Researcher: The target is a type II toxin-antitoxin system VapC family toxin from Pyrococcus kukulkanii.

Target sequence: MYDVNVFIYWLTSHPEFGKKAKMWIKRMERGGEYITSSLTLYEVAVIISGLVNKSLRDREFLEKTLTPLLEIQNLRIEPLLKQDFVNALSIAKKYKLDLEDSLHLSRGN

Starting nanobody, numbered sequentially along the chain: EVQLVESGGGLVQTGDSLRLSCAASGSSSDFAIMAWFRQAPGKQRELVARVFYLGGIDYADFAKVRFTISRDTAKQTVYLQMSSLRPEDTAVYYCAVTDDLRRYWGQGTQVTVSS

Computed backbone of the complex, before any changes:
Amino acid sequence: MYDVNVFIYWLTSHPEFGKKAKMWIKRMERGGEYITSSLTLYEVAVIISGLVNKSLRDREFLEKTLTPLLEIQNLRIEPLLKQDFVNALSIAKKYKLDLEDSLHLSRGN
Amino acid sequence: EVQLVESGGGLVQTGDSLRLSCAASGSSSDFAIMAWFRQAPGKQRELVARVFYLGGIDYADFAKVRFTISRDTAKQTVYLQMSSLRPEDTAVYYCAVTDDLRRYWGQGTQVTVSS
């Protein structure tokens, strides 16, 4: 299950999906152990930069956009490792997935 | 350095409304997060509401029907409109903003709701 869109809907209060996204964030912050990868931070920045027509070189945009993600309680953001890419290439070939989906699946293992 | 000044607190009766204001200074840009927290005596400080740079808004469960957060980015000001106040809303209300990965707090404004 991909959680990139959840963060985007939460950050923007999306008119259709924002309510469900807020419920997921509250669940994370109330307890339990939730993990995502640093890839999620990059993906959020890329997607939102396209939506609002801002450059990824704009340091204020990046800081303002990513700060709420960095403050979510009980969410671990783990680094991508060389082995994650090795595993992702195998997953991409076997299941015919793009690189981003394959990296998310390799970290979920 | 960012400085925050809250206003609008006071003593009111059950059912009344109040509007809290918080003016920020010391930053030349918008904030990543602007928020209201509250702390009742003997309790932990808790989030009331927050608004993100991109316009997303979160409310605590107790606040989402009766309270409205809003902001005026031109004035670097965040507001909390509180309606249908109850004695359990009695607390010191704190403004908070996040800029450059640092959180800044106001001094707090007392809201007291009598029966």

All structures and binding effects here are computed, not measured.

What does Y53Q/D58Y do to the nanobody?

Modeller: It scores far below the starting sequence. In the binder's CDR2, Y53 packs on target K64, while D58 hydrogen-bonds to target W10 and rests against it. The mutant has no reliable pose. Losing an aromatic face or crowding W10 could each be responsible.

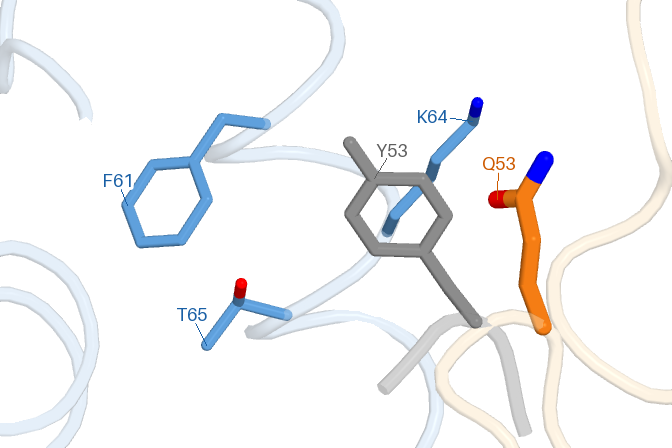
Y53Q near target F61, K64 and T65, with the old side chain gray, the new one orange and target residues blue. These views use one predicted model apiece and draw its polar contacts as dashes; the text goes by what most predictions agree on, which may be fewer bonds.

Researcher: With the start still the parent sequence, how does G56H/D58E/D99Y fare?

Modeller: Far below the parent, with no dependable placement. Binder G56 in CDR2 makes a backbone-to-backbone hydrogen bond with target L11, and glycine may allow a loop shape that histidine resists. But the mutant also lengthens D58 and removes the salt bridge from CDR3's D99 to target K64, so the cause is unclear.

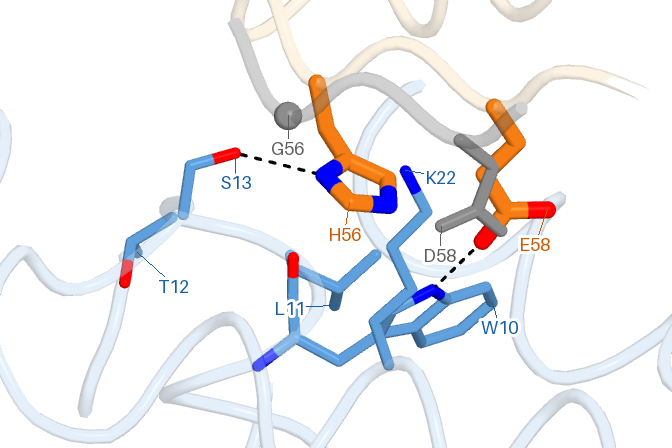
G56H and D58E beside target W10, L11, T12, S13 and K22.

Researcher: And S29I/G56M?

Modeller: This also scores far below the parent, and its pose is uncertain. Binder S29 in CDR1 only grazes target E60 and K64, so it has little contact to lose. Replacing G56 near target L11 is the likelier problem, though a greasy isoleucine beside charged residues could contribute.

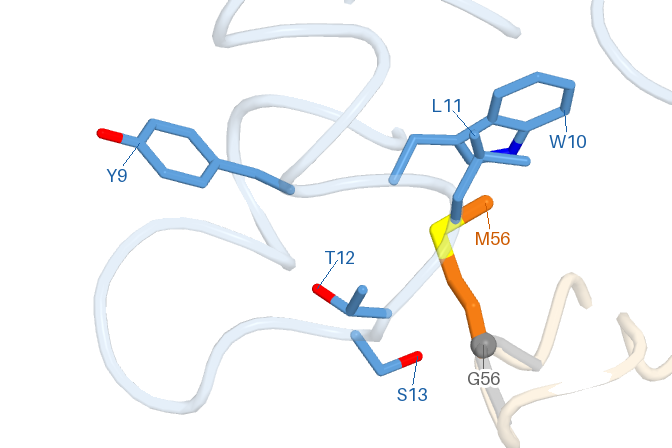
G56M laid onto the parent's pose, near target W10, L11, T12 and S13.

Researcher: What about D99L/D100N/L101F, all in CDR3?

Modeller: It scores about level with the parent, which stays. Leucine at binder 99 removes a like charge near target E63 but gives up the salt bridge to target K64. N100 keeps its backbone hydrogen bond to E63. F101 trades a backbone bond to E63 and packing on T67 for packing on target E63 and L70, while binder I33 picks up T67. The gains and losses may cancel.

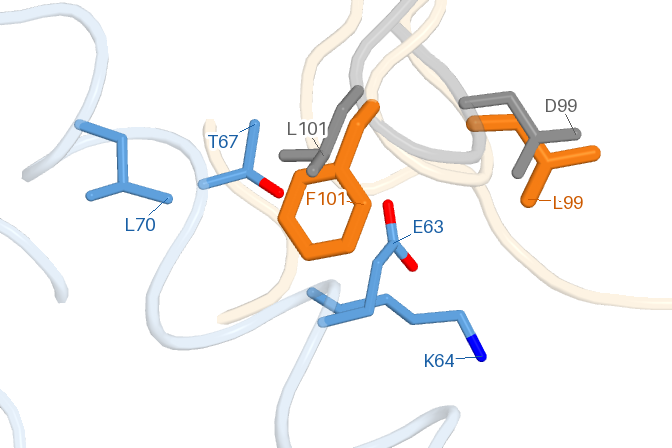
L101F and D99L with target E63, K64, T67 and L70.

Researcher: How does A32T/R50F/D99Q compare?

Modeller: It falls far below the parent and cannot be placed with confidence. Binder A32 in CDR1 packs on target K64 and T67, where a branched threonine may not fit. The mutations also remove the charges that pair binder R50, in CDR2, with target E29 and binder D99 with target K64.

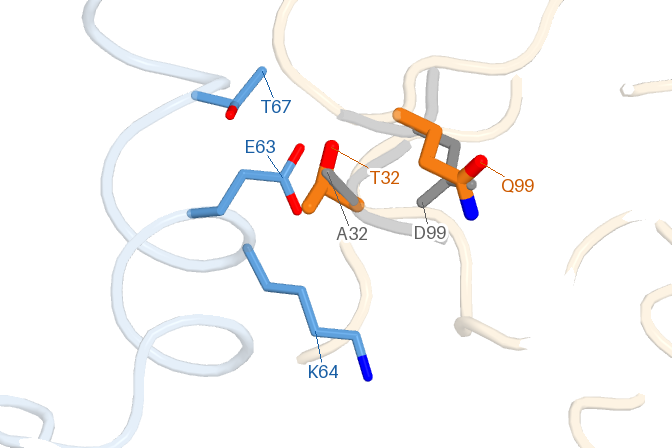
A32T and D99Q next to target E63, K64 and T67.

Researcher: What happens with I33F/Y53Q/L54F?

Modeller: The score is far below the parent's, with no trustworthy pose. Binder I33 in CDR1 sits on target P68, and L54 in CDR2 lies against target L11, T12 and I48. Both become larger while Y53 loses the ring that rests on target K64. Crowding or lost packing could explain it, but no single mutation can be blamed.

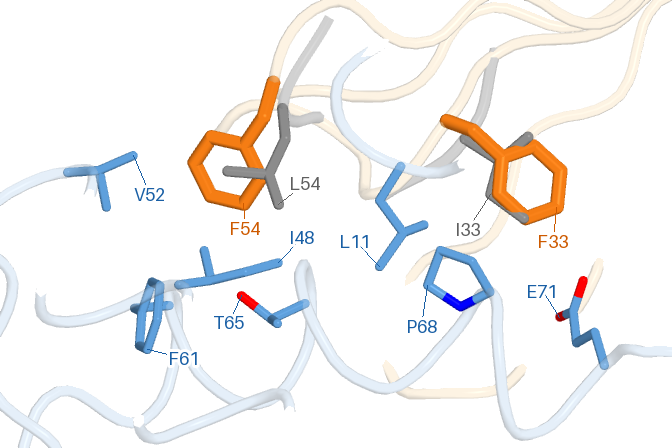
L54F and I33F among target L11, I48, F61, T65 and P68.

Researcher: And F31W/D58Q?

Modeller: That scores below the parent. Binder 31 in CDR1 just brushes target K64 with either ring. Q58 still hydrogen-bonds to target W10 but no longer packs on it, and binder I33 gains contact with target T67. The shorter aspartate may fit W10 better, although the tryptophan could carry its own cost.

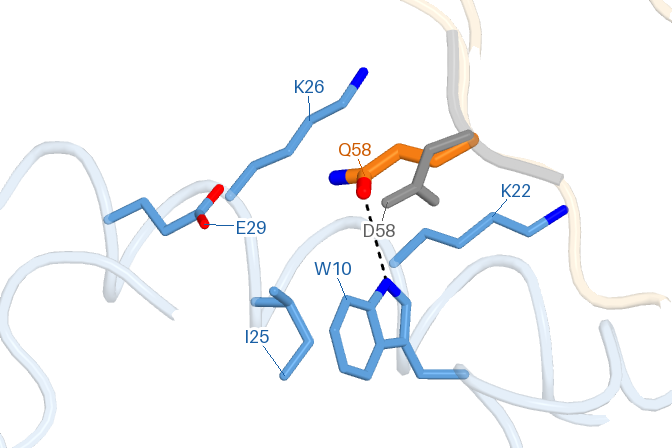
D58Q with target W10, K22, I25, K26 and E29.

Researcher: Where does F52L/D99L/D100N land?

Modeller: Roughly even with the parent, so it is not kept. Leucine at binder 52 in CDR2 covers target W10, L11 and P68, as phenylalanine does, suggesting that this hydrophobic patch needs no aromatic ring. L99 again drops the salt bridge and the like-charge contact, and N100 keeps its backbone bond to target E63. Binder I57 loses a backbone bond to target S13.

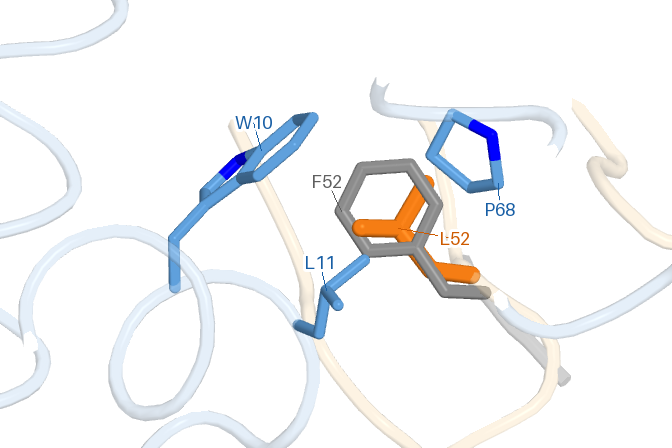
F52L against target W10, L11 and P68.

Researcher: What does Y53E/L54I/D100E give?

Modeller: A score below the parent's. Binder E53 packs on target K64 without forming a salt bridge, I54 keeps target L11 and I48 but loses T12, and E100 retains the backbone bond to target E63. Binder T98 gains a hydrogen bond to target E71, but D58 no longer packs on target W10 and D99 loses its salt bridge. Those losses may outweigh the gain.

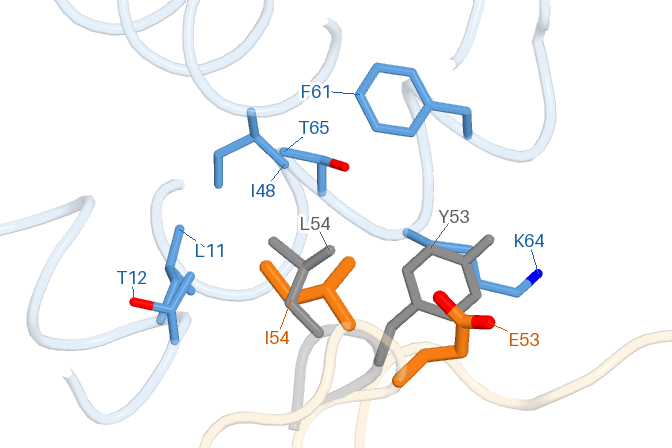
L54I and Y53E near target L11, T12, I48, F61, K64 and T65.

Researcher: How about I33K/D99Y?

Modeller: It scores far below the parent, and no convincing pose emerges. Lysine puts a long, charged chain where binder I33 meets the nonpolar ring of target P68. Tyrosine at binder 99 adds bulk near target E63 and K64. Either could upset the fit against this helix.

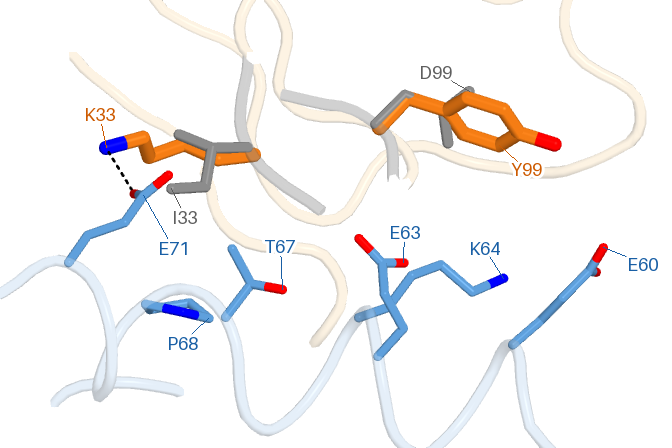
I33K and D99Y alongside target E63, K64, T67 and P68.

Researcher: And I33V/F52K?

Modeller: This scores above the parent and becomes the new parent sequence. The smaller V33 still sits on target P68. Binder K52 packs on target W10, L11 and P68, presumably through the hydrocarbon stretch of its side chain. Binder S29 and T98 gain hydrogen bonds to target K64 and E71, respectively. Binder L54 moves from target L11 and I48 to T65, and G56 loses its backbone bond to L11. The benefit may come from this resettling, and neither mutation can take sole credit.

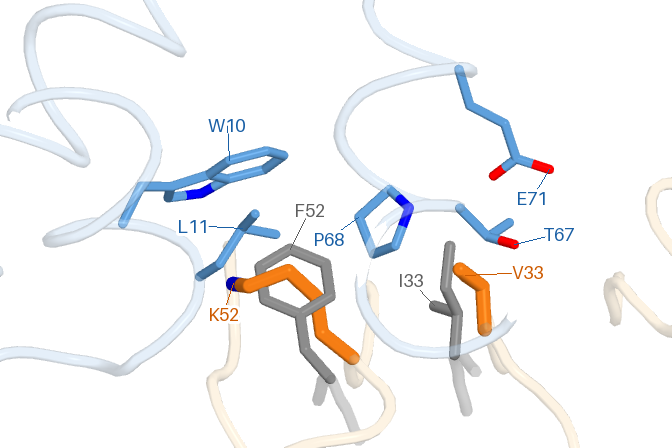
F52K and I33V with target W10, L11, T67, P68 and E71.

Researcher: On that parent, what does Y53A/R103M do?

Modeller: It drops far below, with no reliable pose. Binder Y53 now packs on target F61 and K64, which alanine is too short to cover in the same way. Methionine cannot replace the salt bridge from R103, in CDR3, to target E71. Either loss could matter.

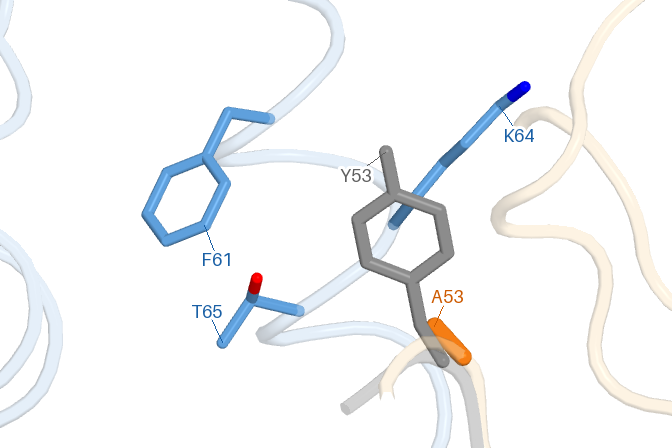
Y53A laid onto the parent's pose, near target F61, K64 and T65.

Researcher: What about G56D/Y59G/R103M?

Modeller: Again the score is far below the parent's and the placement uncertain. Binder G56 now only skims target S13, so any need for glycine may concern loop shape. Y59 in CDR2 bonds to target K26 through its backbone, which glycine could loosen. The salt bridge from binder R103 to target E71 is also removed.

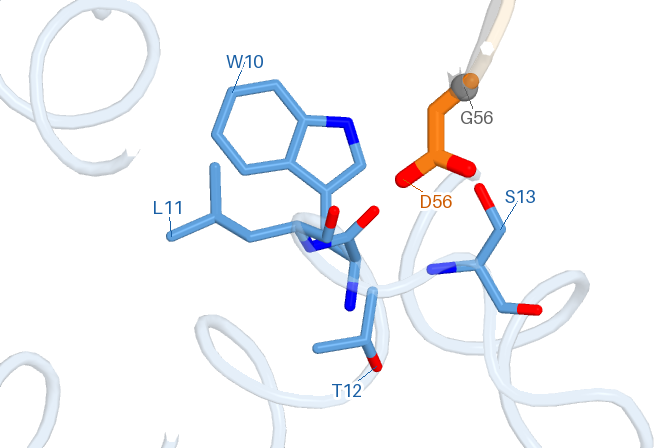
G56D laid onto the parent's pose, beside target W10, L11, T12 and S13.

Researcher: How does K52L/D100N fare?

Modeller: It scores below the parent. Binder L52 touches the same target W10, L11 and P68, and N100 keeps the backbone bond to target E63 while shedding a like charge. CDR2 regains contacts with target L11, S13 and I48, though binder L101 stops packing on E63. The contacts do not readily explain the drop. Since D100N also appears in mutants that score level, lysine may be the better choice at 52.

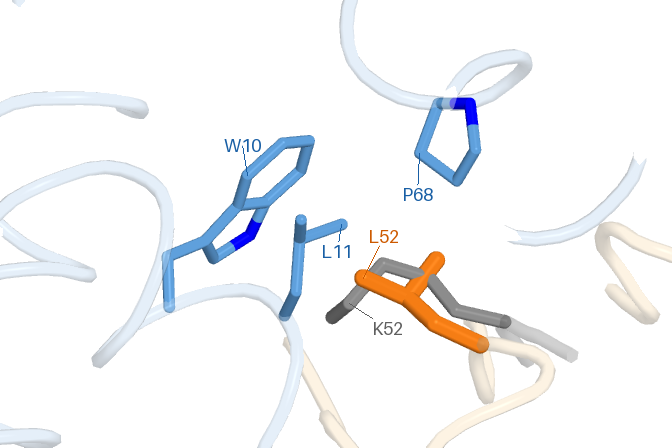
K52L against target W10, L11 and P68.

Researcher: And S29F/A32S in CDR1?

Modeller: Far below the parent, without a credible pose. Phenylalanine cannot make the side-chain hydrogen bonds of serine, and binder S29 now bonds to target K64. Serine at 32 adds a hydroxyl where alanine packs on target K64 and T67. This stretch may prefer its original small residues.

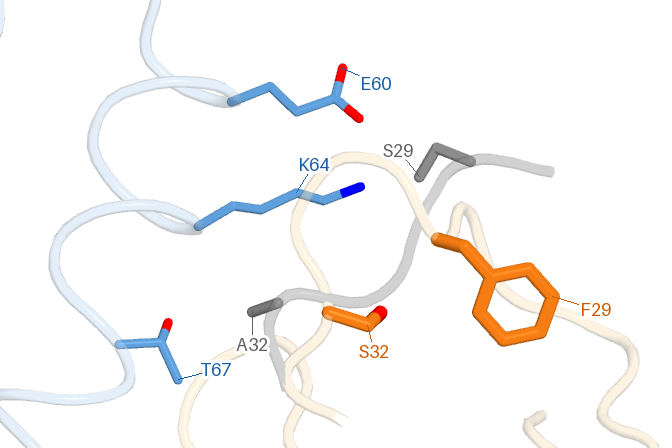
A32S and S29F laid onto the parent's pose, near target E60, K64 and T67.

Researcher: What comes of D30Q/R50K/L101Q?

Modeller: The mutant scores far below the parent and has no dependable pose. Binder D30 in CDR1 bonds to target K64 through its backbone. R50 both pairs with target E29 and packs on W10, and lysine keeps the charge but lacks arginine's reach and flat end. Glutamine makes binder 101 polar where leucine packs on target E63. Their effects cannot be separated.

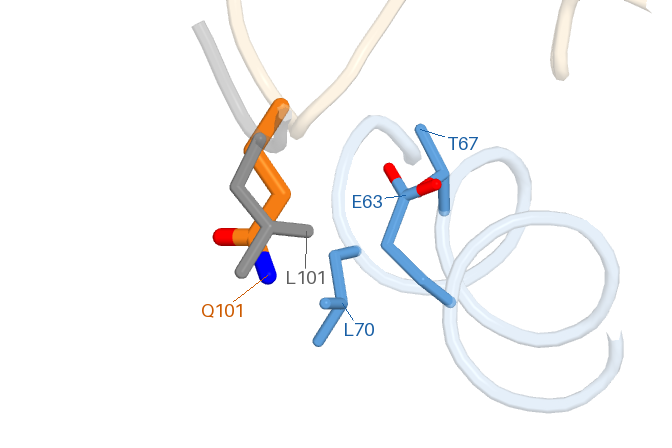
L101Q with target E63, T67 and L70.

Researcher: How does L54F/D99L/L101F compare?

Modeller: It scores above the parent and is carried forward. Binder F54 packs on target F61 and K64, whereas leucine touched T65. F101 gives up its backbone bond to target E63 but packs on E63 and L70, and L99 makes only glancing contact. Binder G55 gains a backbone bond to target S13, while the S29 and Y59 hydrogen bonds and K52's contact with target L11 go. Broader aromatic packing is a plausible reason. L54F and the CDR3 pair both appear in earlier mutants that bring no gain, so context seems to matter.

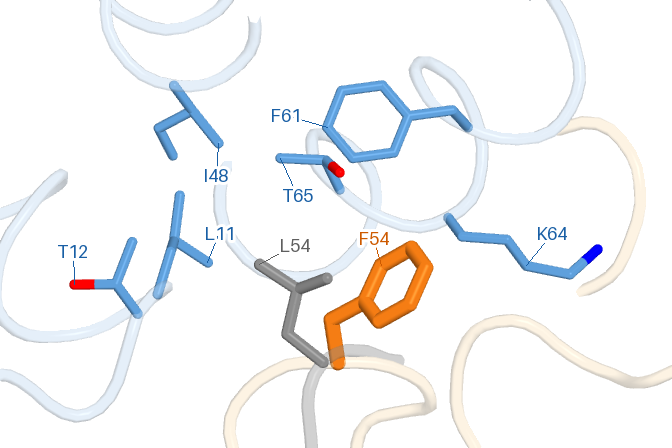
L54F among target L11, T12, I48, F61, K64 and T65.

Researcher: From there, what about R50I/G56H/T98K?

Modeller: It scores far below the parent, with no reliable placement. Isoleucine cannot form binder R50's salt bridge to target E29, and G56 again acquires a side chain. Binder T98 in CDR3 packs on target T67 and E71 and hydrogen-bonds to E71. Lysine would complement that acid in charge but may be too long.

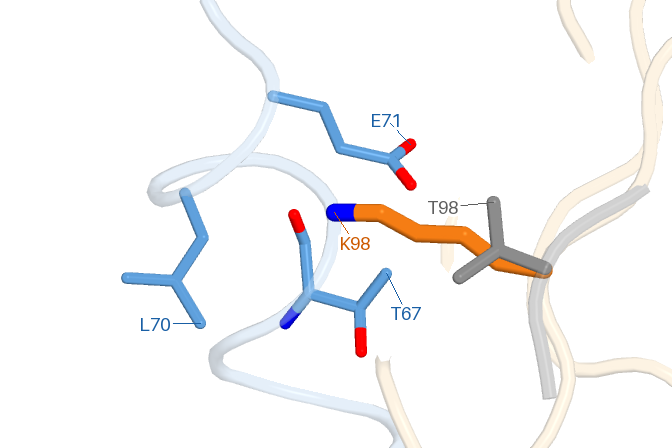
T98K laid onto the parent's pose, near target T67, L70 and E71.

Researcher: Which design is best overall?

Modeller: The one carrying I33V/F52K/L54F/D99L/L101F. It scores far above the start, and its predicted interface is moderately confident.

Final sequence: EVQLVESGGGLVQTGDSLRLSCAASGSSSDFAVMAWFRQAPGKQRELVARVKYFGGIDYADFAKVRFTISRDTAKQTVYLQMSSLRPEDTAVYYCAVTLDFRRYWGQGTQVTVSS

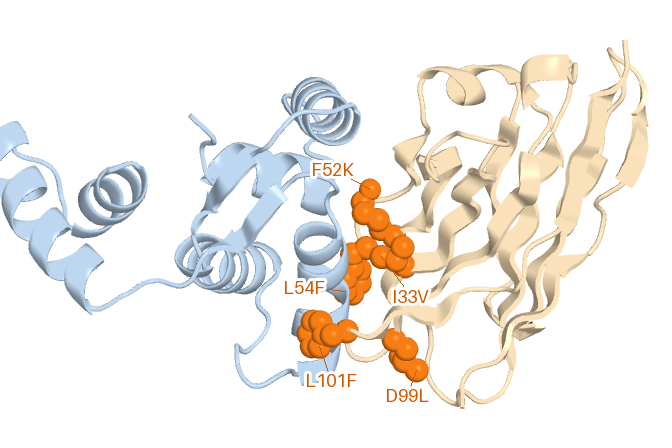
The final complex, with the target pale blue, the binder pale orange and side chains that differ from the start as orange spheres.

Researcher: What does this target want from a binder?

Modeller: The predictions favor close packing over target W10 and the helical surface from F61 to E71, with charge pairs around it. On the binder, that means small A32 and V33 against target T67 and P68, K52 across W10 and P68, and aromatic side chains at 53, 54 and 101 against F61, K64, E63 and L70. Short polar D58 and T98 hydrogen-bond to target W10 and E71. Binder R50 and R103 pair with target E29 and E71, framework D61 with target K26 and R30, and D100 with target R59.

The predictions argue against replacing binder G56, R50, Y53, D58 or R103, enlarging 29, 32 or 33, or putting tyrosine at 99, where leucine is tolerated. These mutations all come in combination, so each caution is an inference.